# Side-chain preferences of a minibinder against a Parcubacteria elongation factor-like protein

The starting design is a helical minibinder of 94 residues, modelled against a translation elongation factor-like protein from the Parcubacteria group. It lays its first helix across the target's strands and sets its fourth against an adjoining loop. All structures and binding effects described here are computed, and none is measured.

Target sequence, possibly a single domain of the protein: MKEKKEKPIGEVTHYYNHISVAVIKFNRKVKAGETVRFKGATTEFEQKLDSMQFDHKEVPQAEKGKEVGVKVDGRVRAGDEIFEV

Starting binder sequence: SKVKEFKDLFFKFVMLHVEMRLKKDEGETEKAAEYEQMEYDTLRKVLKVMGLPEEAEAIVEQYKKDKAANPDYGPKDFEDPMSEPMDEFIAANQ

Modelled complex:
């Protein structure tokens, strides 16, 4: 699994810098507690997805194709990609 | 703290908009309207926490007008013009 950097599992659709929240659409189900890698032109970092919101509630997993809100550890931009670690 | 309350409310405001859009795309008109009303109510709370209670109604009405004029308008477009007041509020209440 170390070689799966070539296919993203999601994309940032927007970043709200005053609250450090990225809105993300994943192309597969992603469970709370998974560690993922954000990668963009100026940013690359790993973080555990401890807190995800959908339907204005904390959720145990992000569903395929549904936008979720995630508090992120680093700055991201719309279009940045997310990868399995 | 006031900053934590602001951040929690703004996050909720963002996600209510996201869910309203989803329900609208799914053709669930009544649910979309419910989420949209909750979006506006939450934005009023954000503005009140920021110390703008007298300005809140005018700001929310302008936001509604901008959304009506542009189907892609949302919290991302609201955050930009409000960046300076938000920065000032955060700095003053940390």
């Amino acid at each position: 699994m170390k070689e799966k950097k070539e296919k993203p599992i999601g994309e940032v659709t927007h970043y709200y810098n005053h609250i450090s929240v990225a809105v993300i659409k994943f192309n597969r189900k992603v469970k709370a507690g998974e560690t993922v890698r954000f990668k963009g032109a100026t940013t690359e970092f790993e973080q555990k997805l401890d807190s995800m919101q959908f339907d204005h509630k904390e959720v145990p997993q992000a569903e395929k194709g549904k936008e979720v809100g995630v508090k992120v550890d680093g700055r991201v931009r719309a279009g940045d990609e997310i990868f399995e670690v | 703290s006031k900053v934590k309350e602001f951040k929690d409310l703004f996050f909720k405001f963002v996600m209510l908009h996201v869910e309203m859009r989803l329900k609208k795309d799914e053709g669930e008109t009544e649910k979309a309207a419910e989420y949209e009303q909750m979006e506006y109510d939450t934005l009023r709370k954000v503005l009140k926490v920021m110390g703008l209670p007298e300005e809140a109604e005018a700001i929310v009405e302008q936001y509604k007008k901008d959304k009506a004029a542009n189907p892609d308008y949302g919290p991302k477009d609201f955050e930009d013009p409000m960046s300076e007041p938000m920065d000032e509020f955060i700095a003053a209440n940390q």

On helix 1, Phe11 and Met15 meet the target surface around Gly69, Lys7 and Phe10 lie against target Ile19, and Glu19, Leu22 and Glu26 reach toward target Phe54, Asp55 and Lys66. Helix 4 engages target Tyr16, Asn17 and His18. Each round alters the best design so far, called the parent, and is compared with it.

## Helix 1 along the target's strands

Round 1, Phe6Ile + Phe11Tyr, is predicted to be strongly deleterious. In the parent, Phe6 only grazes target Ile19, whereas Phe11 rests on target Val21, Gln53, Gly69 and Lys71. The variant cannot be placed reliably, so its contacts are unknown. A tyrosine hydroxyl needs room and a polar partner, which this site may not offer, but the two changes cannot be separated.

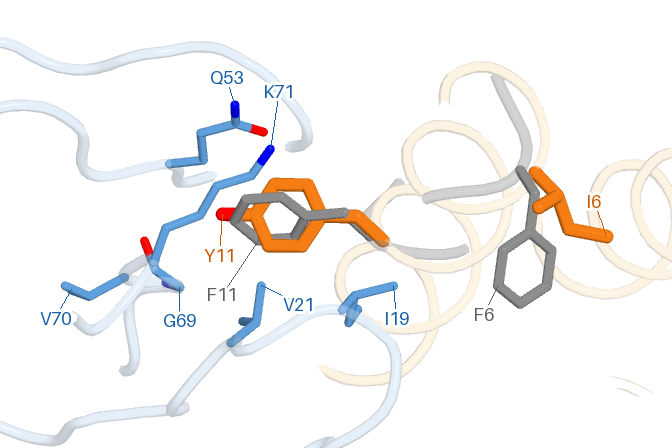
Phe6Ile + Phe11Tyr near target Ile19, Val21, Gln53, Gly69 and Lys71, with old side chains in gray, new ones in orange and target residues in blue. Dashes in these pictures mark polar contacts in a single prediction; only those that persist from model to model count as bonds in the text.

In round 2, Asp8His + Leu16Ala ranks lower than the starting design. Asp8 sits at the edge of contact with target Lys71, and histidine finds no lasting partner. Ala16 still touches target His56 and adds a backbone hydrogen bond to it. Further along, binder Val18 gains target Glu67 while Leu22 loses target Lys66. The cost may lie in removing an acid near a lysine, in shrinking the leucine, or in both.

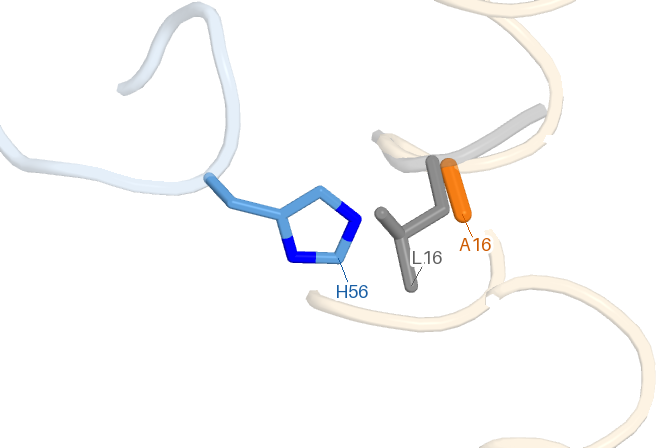
Leu16Ala beside target His56.

Phe6Leu + Phe11Tyr, in round 3, ranks far lower, and again the model settles on no dependable arrangement. Since Tyr11 is common to rounds 1 and 3 and replaces the more extensively engaged ring, it is the likelier cause. Both variants also remove the aromatic ring at position 6, however, so this remains an inference.

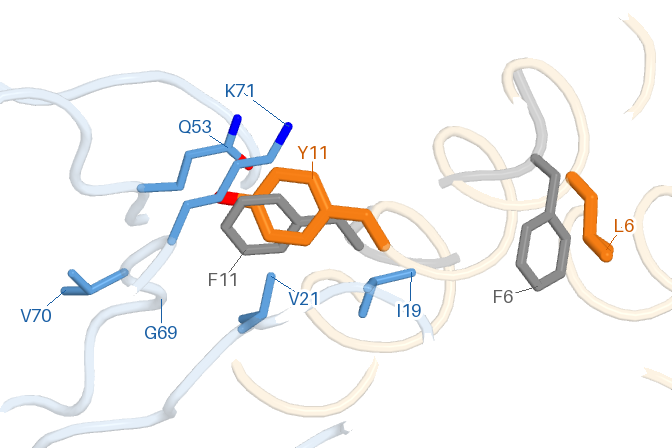
Phe6Leu + Phe11Tyr with target Ile19, Val21, Gln53, Gly69 and Lys71.

Round 4 makes the single change Leu22Ile, which is predicted to destabilize the complex. Leucine lies against target Phe54 and Lys66, while isoleucine only brushes Phe54. The two are equally large, but isoleucine branches nearer the backbone and apparently cannot place its bulk far enough out to cover both neighbors.

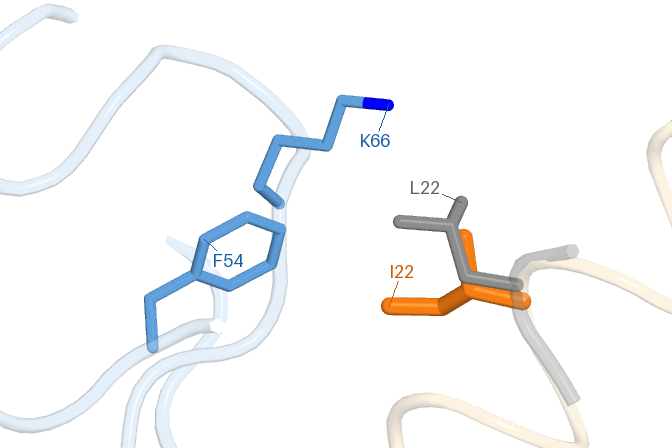
Leu22Ile next to target Phe54 and Lys66.

## The Ile19 loop and the surface around Gly69

Round 5, Phe6Trp + Asp72Asn, is predicted to be beneficial, and the variant becomes the parent. Where phenylalanine hardly reached target Ile19, the larger indole covers both Ile19 and His18. Position 72, in a binder loop, has no persistent target contact before or after, and binder Val18 picks up target Glu67. The added aromatic packing is the most visible explanation, although a contribution from Asn72 cannot be excluded.

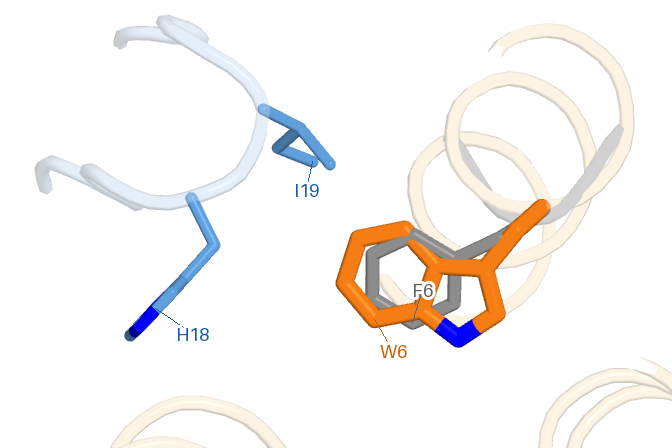
Phe6Trp with target His18 and Ile19.

Met15Asn + Leu22Ser, in round 6, ranks far worse than this new parent. Met15 packs against target Gln53, Val68 and Gly69. Asparagine keeps Gln53 and hydrogen-bonds to the Gly69 backbone, but leaves Val68. Ser22 gives up target Phe54 and scarcely reaches Lys66, and binder Lys76 rearranges its contacts along the target's His14 to Tyr16 stretch. Both changes replace a hydrophobic side chain with a shorter polar one, and the new hydrogen bond seems a poor exchange for that packing.

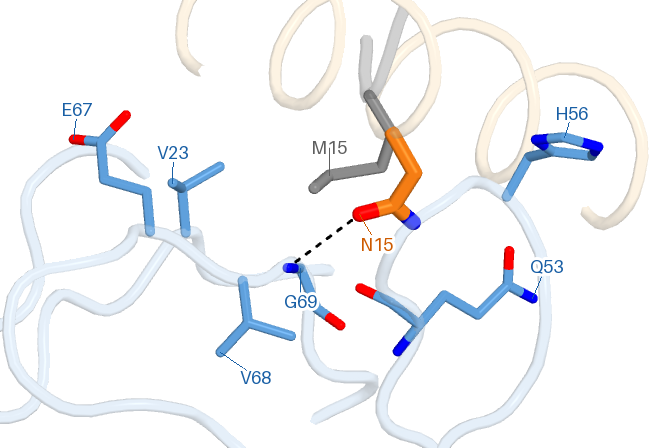
Met15Asn among target Gln53, His56, Val68 and Gly69.

In round 7, Val14Met is predicted to destabilize the complex severely. Both side chains contact target Tyr16. Elsewhere, binder Lys76 loses its hydrogen bond to the target Tyr15 backbone and touches His14, while binder Glu19 gains a bond to the target His56 backbone. These shifts do not account for so large an effect, though they suggest that the longer side chain disturbs how the helices sit.

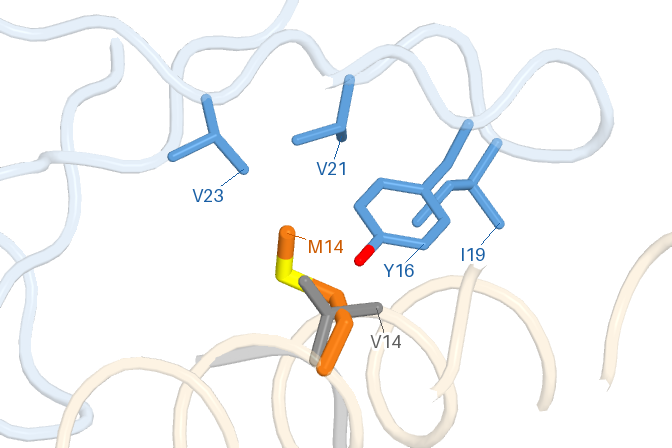
Val14Met with target Tyr16, Ile19, Val21 and Val23.

Round 8, Lys7His + Met15Gln, also ranks far lower. His7 retains the contact with target Ile19 and adds a hydrogen bond to the His18 backbone. Gln15 bonds to the target Gly69 backbone and touches His56, but loses methionine's packing on Gln53, Val68 and Gly69. Binder Asp8 loses the salt bridge it makes to target Lys71 in this parent, and binder Glu19 loses both its backbone bond and its charge proximity to target Asp55. As in round 6, an amide at position 15 finds a hydrogen bond in a poorly ranked design, which suggests a preference for nonpolar contact, though neither round isolates it.

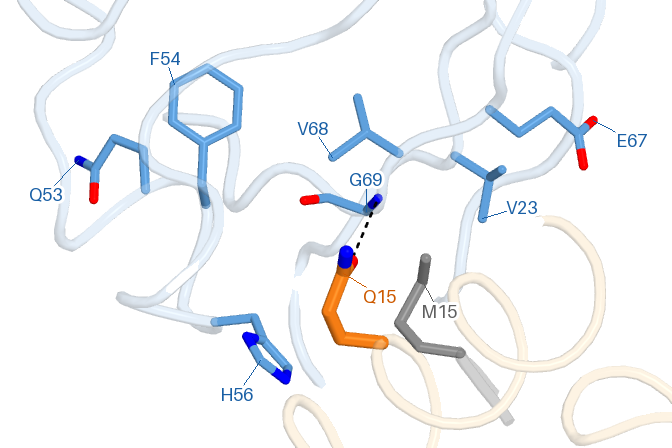
Met15Gln near target Gln53, Phe54, His56, Val68 and Gly69.

## Rim and center of the helix 1 contact

Glu26Met, the change in round 9, is predicted to be neutral, and the parent is retained. The salt bridge to target Lys66 disappears, and methionine forms no stable contact in its place. An ion pair at the rim competes with water and restricts two flexible side chains, which may explain why this one is worth so little.

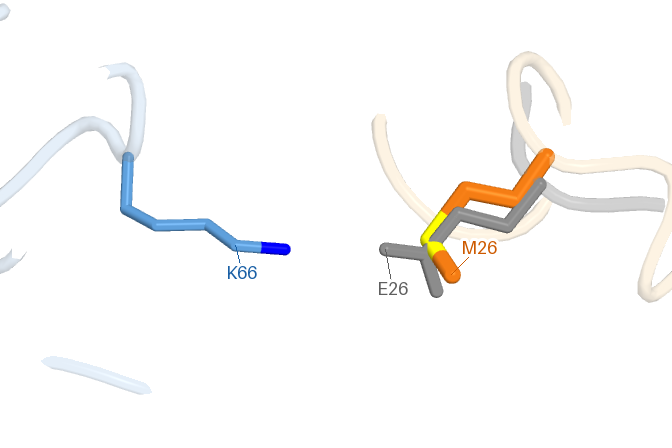
Glu26Met beside target Lys66.

Round 10 combines Phe11Gln + Lys76Ala and ranks far worse. Glutamine still reaches target Val21 and Gln53, but not Gly69 or Lys71. Ala76 stays against target Tyr16 without the hydrogen bond to the Tyr15 backbone. Binder Met15 also loses target Gln53, and binder Glu19 trades its contact with target Phe54 for hydrogen bonds to His56. Glycine leaves an open surface that a flat ring can cover well, so losing Phe11 is plausibly costly, although both helices are altered here.

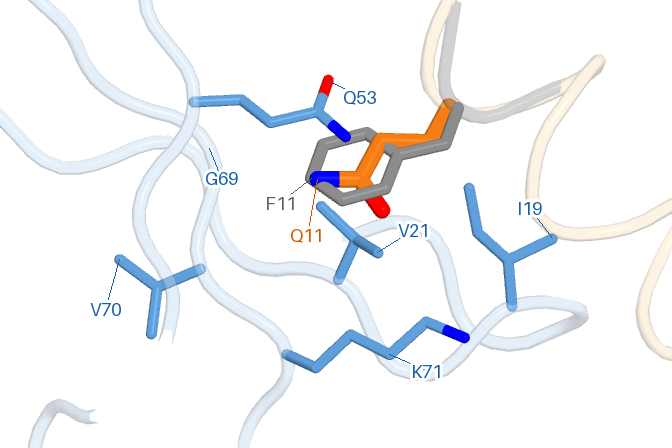
Phe11Gln with target Val21, Gln53, Gly69 and Lys71.

Lys7Leu, in round 11, is predicted to be highly deleterious. Leucine contacts target Ile19 just as lysine does, and the only loss is binder Ile90's packing on target His18. The contacts leave the size of the penalty unexplained. Lysine's unbranched chain or its charge may matter, a reading that also fits the His7 variant of round 8.

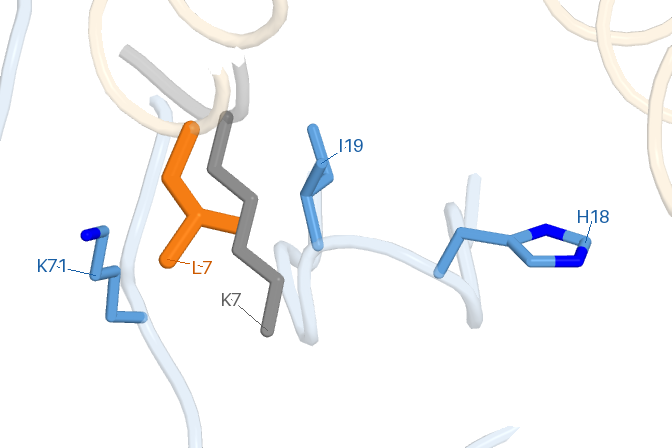
Lys7Leu near target His18, Ile19 and Lys71.

## Helix 4, the His18 loop and the Met15 site

In round 12, Pro81Ala is predicted to stabilize the complex, and it is carried forward. Neither residue has a sustained contact with the target. Binder Lys76, however, gains a hydrogen bond to target Asn17, and Tyr35 of helix 2 now packs against target Asp55. Alanine restores a backbone NH group that proline lacks, so the benefit probably arises indirectly, through the shape or stability of helix 4.

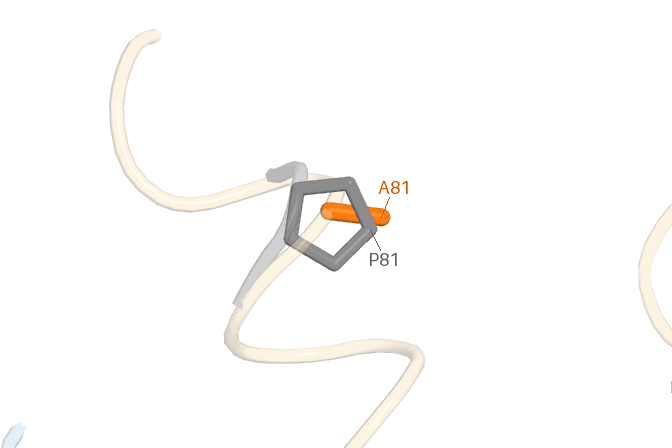
Pro81Ala, with no target residue near enough to be drawn.

Against this parent, round 13, Lys76Arg + Glu79Asp, ranks far lower. Arg76 packs on target His14 and Tyr16 but forfeits the hydrogen bonds to the Tyr15 backbone and Asn17. Asp79 keeps target Tyr16 and a hydrogen bond to His18, yet loses its packing on His18 and its bonds to the Asn17 and His18 backbone. Binder Tyr35 no longer packs on target Asp55. Both charges are conserved, so side-chain length and geometry appear to be what this loop recognizes.

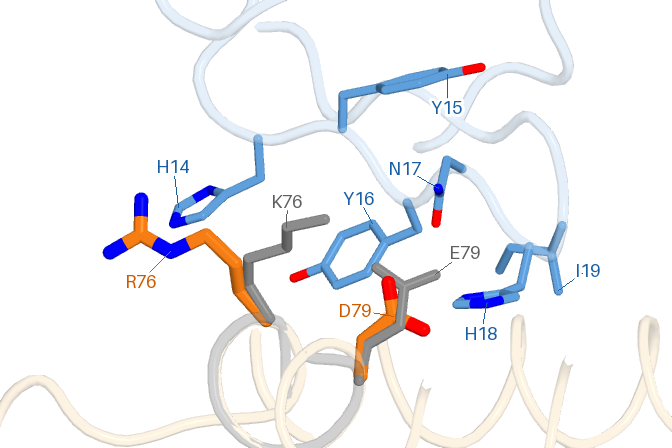
Lys76Arg + Glu79Asp along the target segment from His14 to Ile19.

Met15Ile + Ser83Ala ranks worse in round 14. Isoleucine keeps target His56 and gains Phe54, but leaves Gln53, Val68 and Gly69. Ala83 cannot make serine's hydrogen bond to target His18, and binder Tyr35 again loses its packing on target Asp55. Either change could be responsible, but the contacts suggest that hydrophobicity at position 15 cannot substitute for methionine's reach.

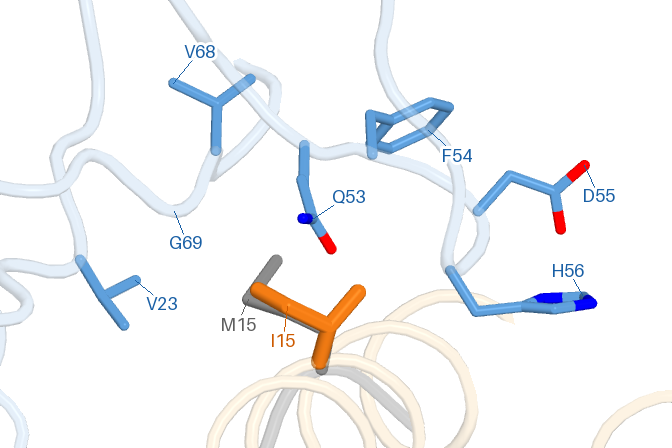
Met15Ile among target Gln53, Phe54, His56, Val68 and Gly69.

Round 15 isolates position 79 with Glu79Gln, which is predicted to be deleterious. Glutamine preserves the packing on target Tyr16 and His18 and bonds to Asn17, but the hydrogen bonds to His18 and the loop backbone are lost. Binder Lys76 also loses its bonds to target Tyr15 and Asn17. A carboxylate accepts hydrogen bonds at both oxygens, and an amide cannot imitate that. Taken with round 13, this suggests that the site needs both glutamate's length and its acidic tip.

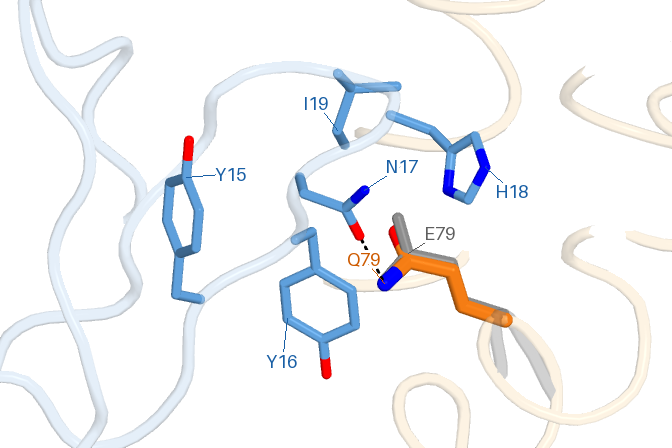
Glu79Gln with target Tyr16, Asn17 and His18.

## The Phe54 and Asp55 loop and the hydrophobic contacts

In round 16, Val18Leu + Met86Asn is predicted to destabilize the complex. Binder position 18 switches from target Glu67 to Val23, while Asn86 keeps methionine's contact with target His18. Binder Glu19 loses its packing on target Phe54 and its bond to the Asp55 backbone, and the Glu26 salt bridge to target Lys66 breaks, though round 9 suggests that matters little. The larger leucine may displace this end of helix 1, or asparagine may be a poorer partner for the histidine ring.

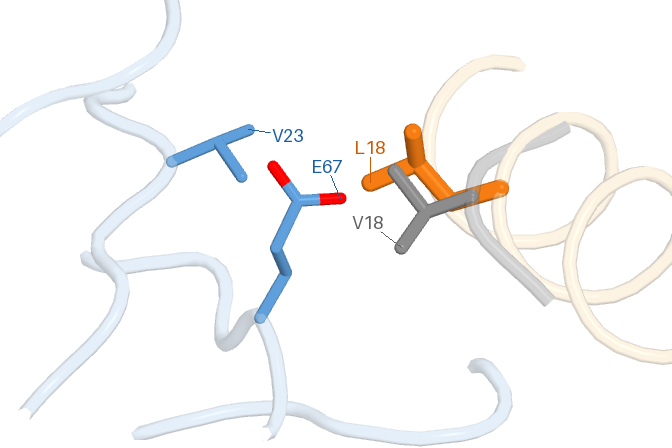
Val18Leu between target Val23 and Glu67.

Round 17, Glu19Gln + Ile90Leu, ranks higher and supplies the next parent. Glu19 packs on target Phe54 and Asp55 and bonds to the Asp55 backbone, but it also holds a negative charge near that aspartate. Gln19 keeps only the Asp55 packing, without the repulsion. Leu90 contacts target His18 as isoleucine does, and binder Ser83 loses its hydrogen bond to that residue. Relief of like-charge repulsion plausibly outweighs the lost contacts, although leucine, which suits helices better than isoleucine, may share the credit.

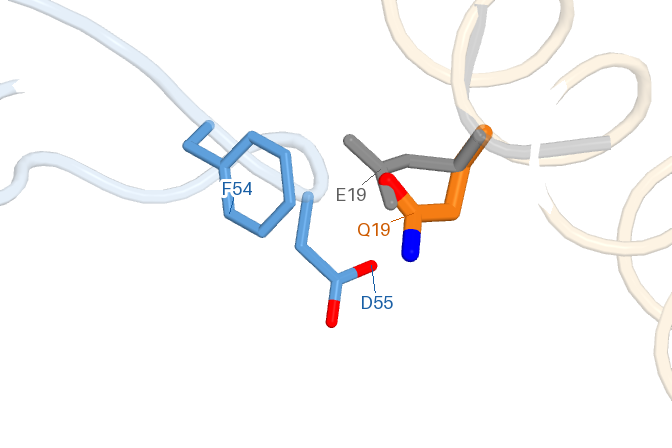
Glu19Gln beside target Phe54 and Asp55.

Phe11Ala + Glu79Pro, in round 18, is predicted to be severely deleterious. No trustworthy binding mode emerges. Alanine removes the ring that covers target Val21, Gln53, Gly69 and Lys71, while proline removes the carboxylate that holds the target's Asn17 and His18 and may distort helix 4. The result agrees with earlier rounds at both positions without dividing the cost between them.

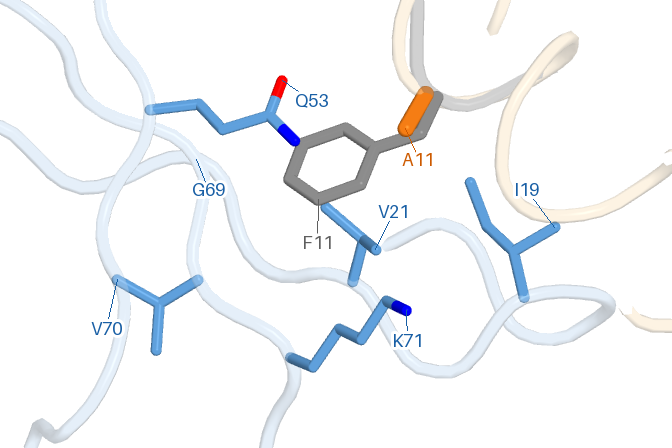
Phe11Ala, superimposed on the parent's pose, with target Val21, Gln53, Gly69 and Lys71.

In round 19, Phe10Ile ranks about level with the parent and is not adopted. Isoleucine maintains the contact with target Ile19, so an aromatic ring seems unnecessary here. Binder Trp6 loses target His18 and Ile19, and Leu90 loses His18, with no evident penalty, which cautions against attributing the round 5 gain wholly to tryptophan's packing.

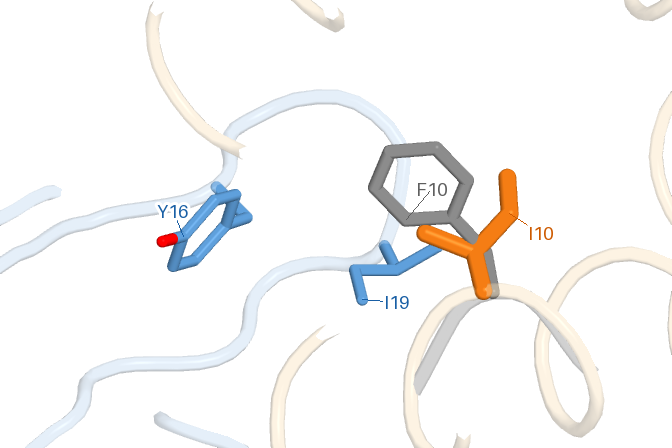
Phe10Ile with target Tyr16 and Ile19.

## The complete interface

The best design is that of round 17, which differs from the start by Phe6Trp + Glu19Gln + Asp72Asn + Pro81Ala + Ile90Leu. It ranks far higher than the starting design, and its interface is predicted with confidence.

Final binder sequence: SKVKEWKDLFFKFVMLHVQMRLKKDEGETEKAAEYEQMEYDTLRKVLKVMGLPEEAEAIVEQYKKDKAANPNYGPKDFEDAMSEPMDEFLAANQ

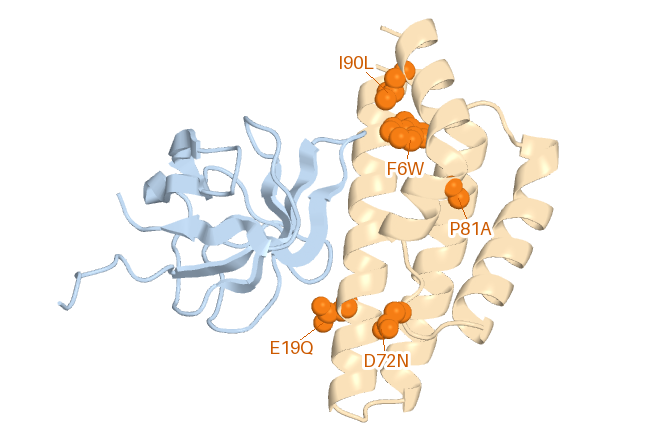
The final complex, with the target in pale blue, the binder in pale orange and the side chains that differ from the start as orange spheres.

On helix 1, the predictions favor phenylalanine at position 11 and methionine at 15, covering the target around Val21, Gly69 and Val68, although changes at these positions always came paired with others. Single changes support keeping Lys7 against target Ile19, a compact Val14 against Tyr16, and Leu22 against Phe54. Tryptophan at 6 and a neutral glutamine at 19, facing target Asp55, each belong to a favorable pair. Position 10 tolerates an aliphatic side chain, and the salt bridge from position 26 appears dispensable.

On helix 4, the predictions favor Glu79 hydrogen-bonded to the target's Asn17 and His18, Lys76 alongside Tyr15 and Tyr16, nonpolar residues at 86 and 90 against His18, and alanine over proline at 81. They argue against trading central hydrophobic packing for polar side chains, lengthening position 14, shortening or neutralizing Glu79 and, more tentatively, placing an acid beside target Asp55.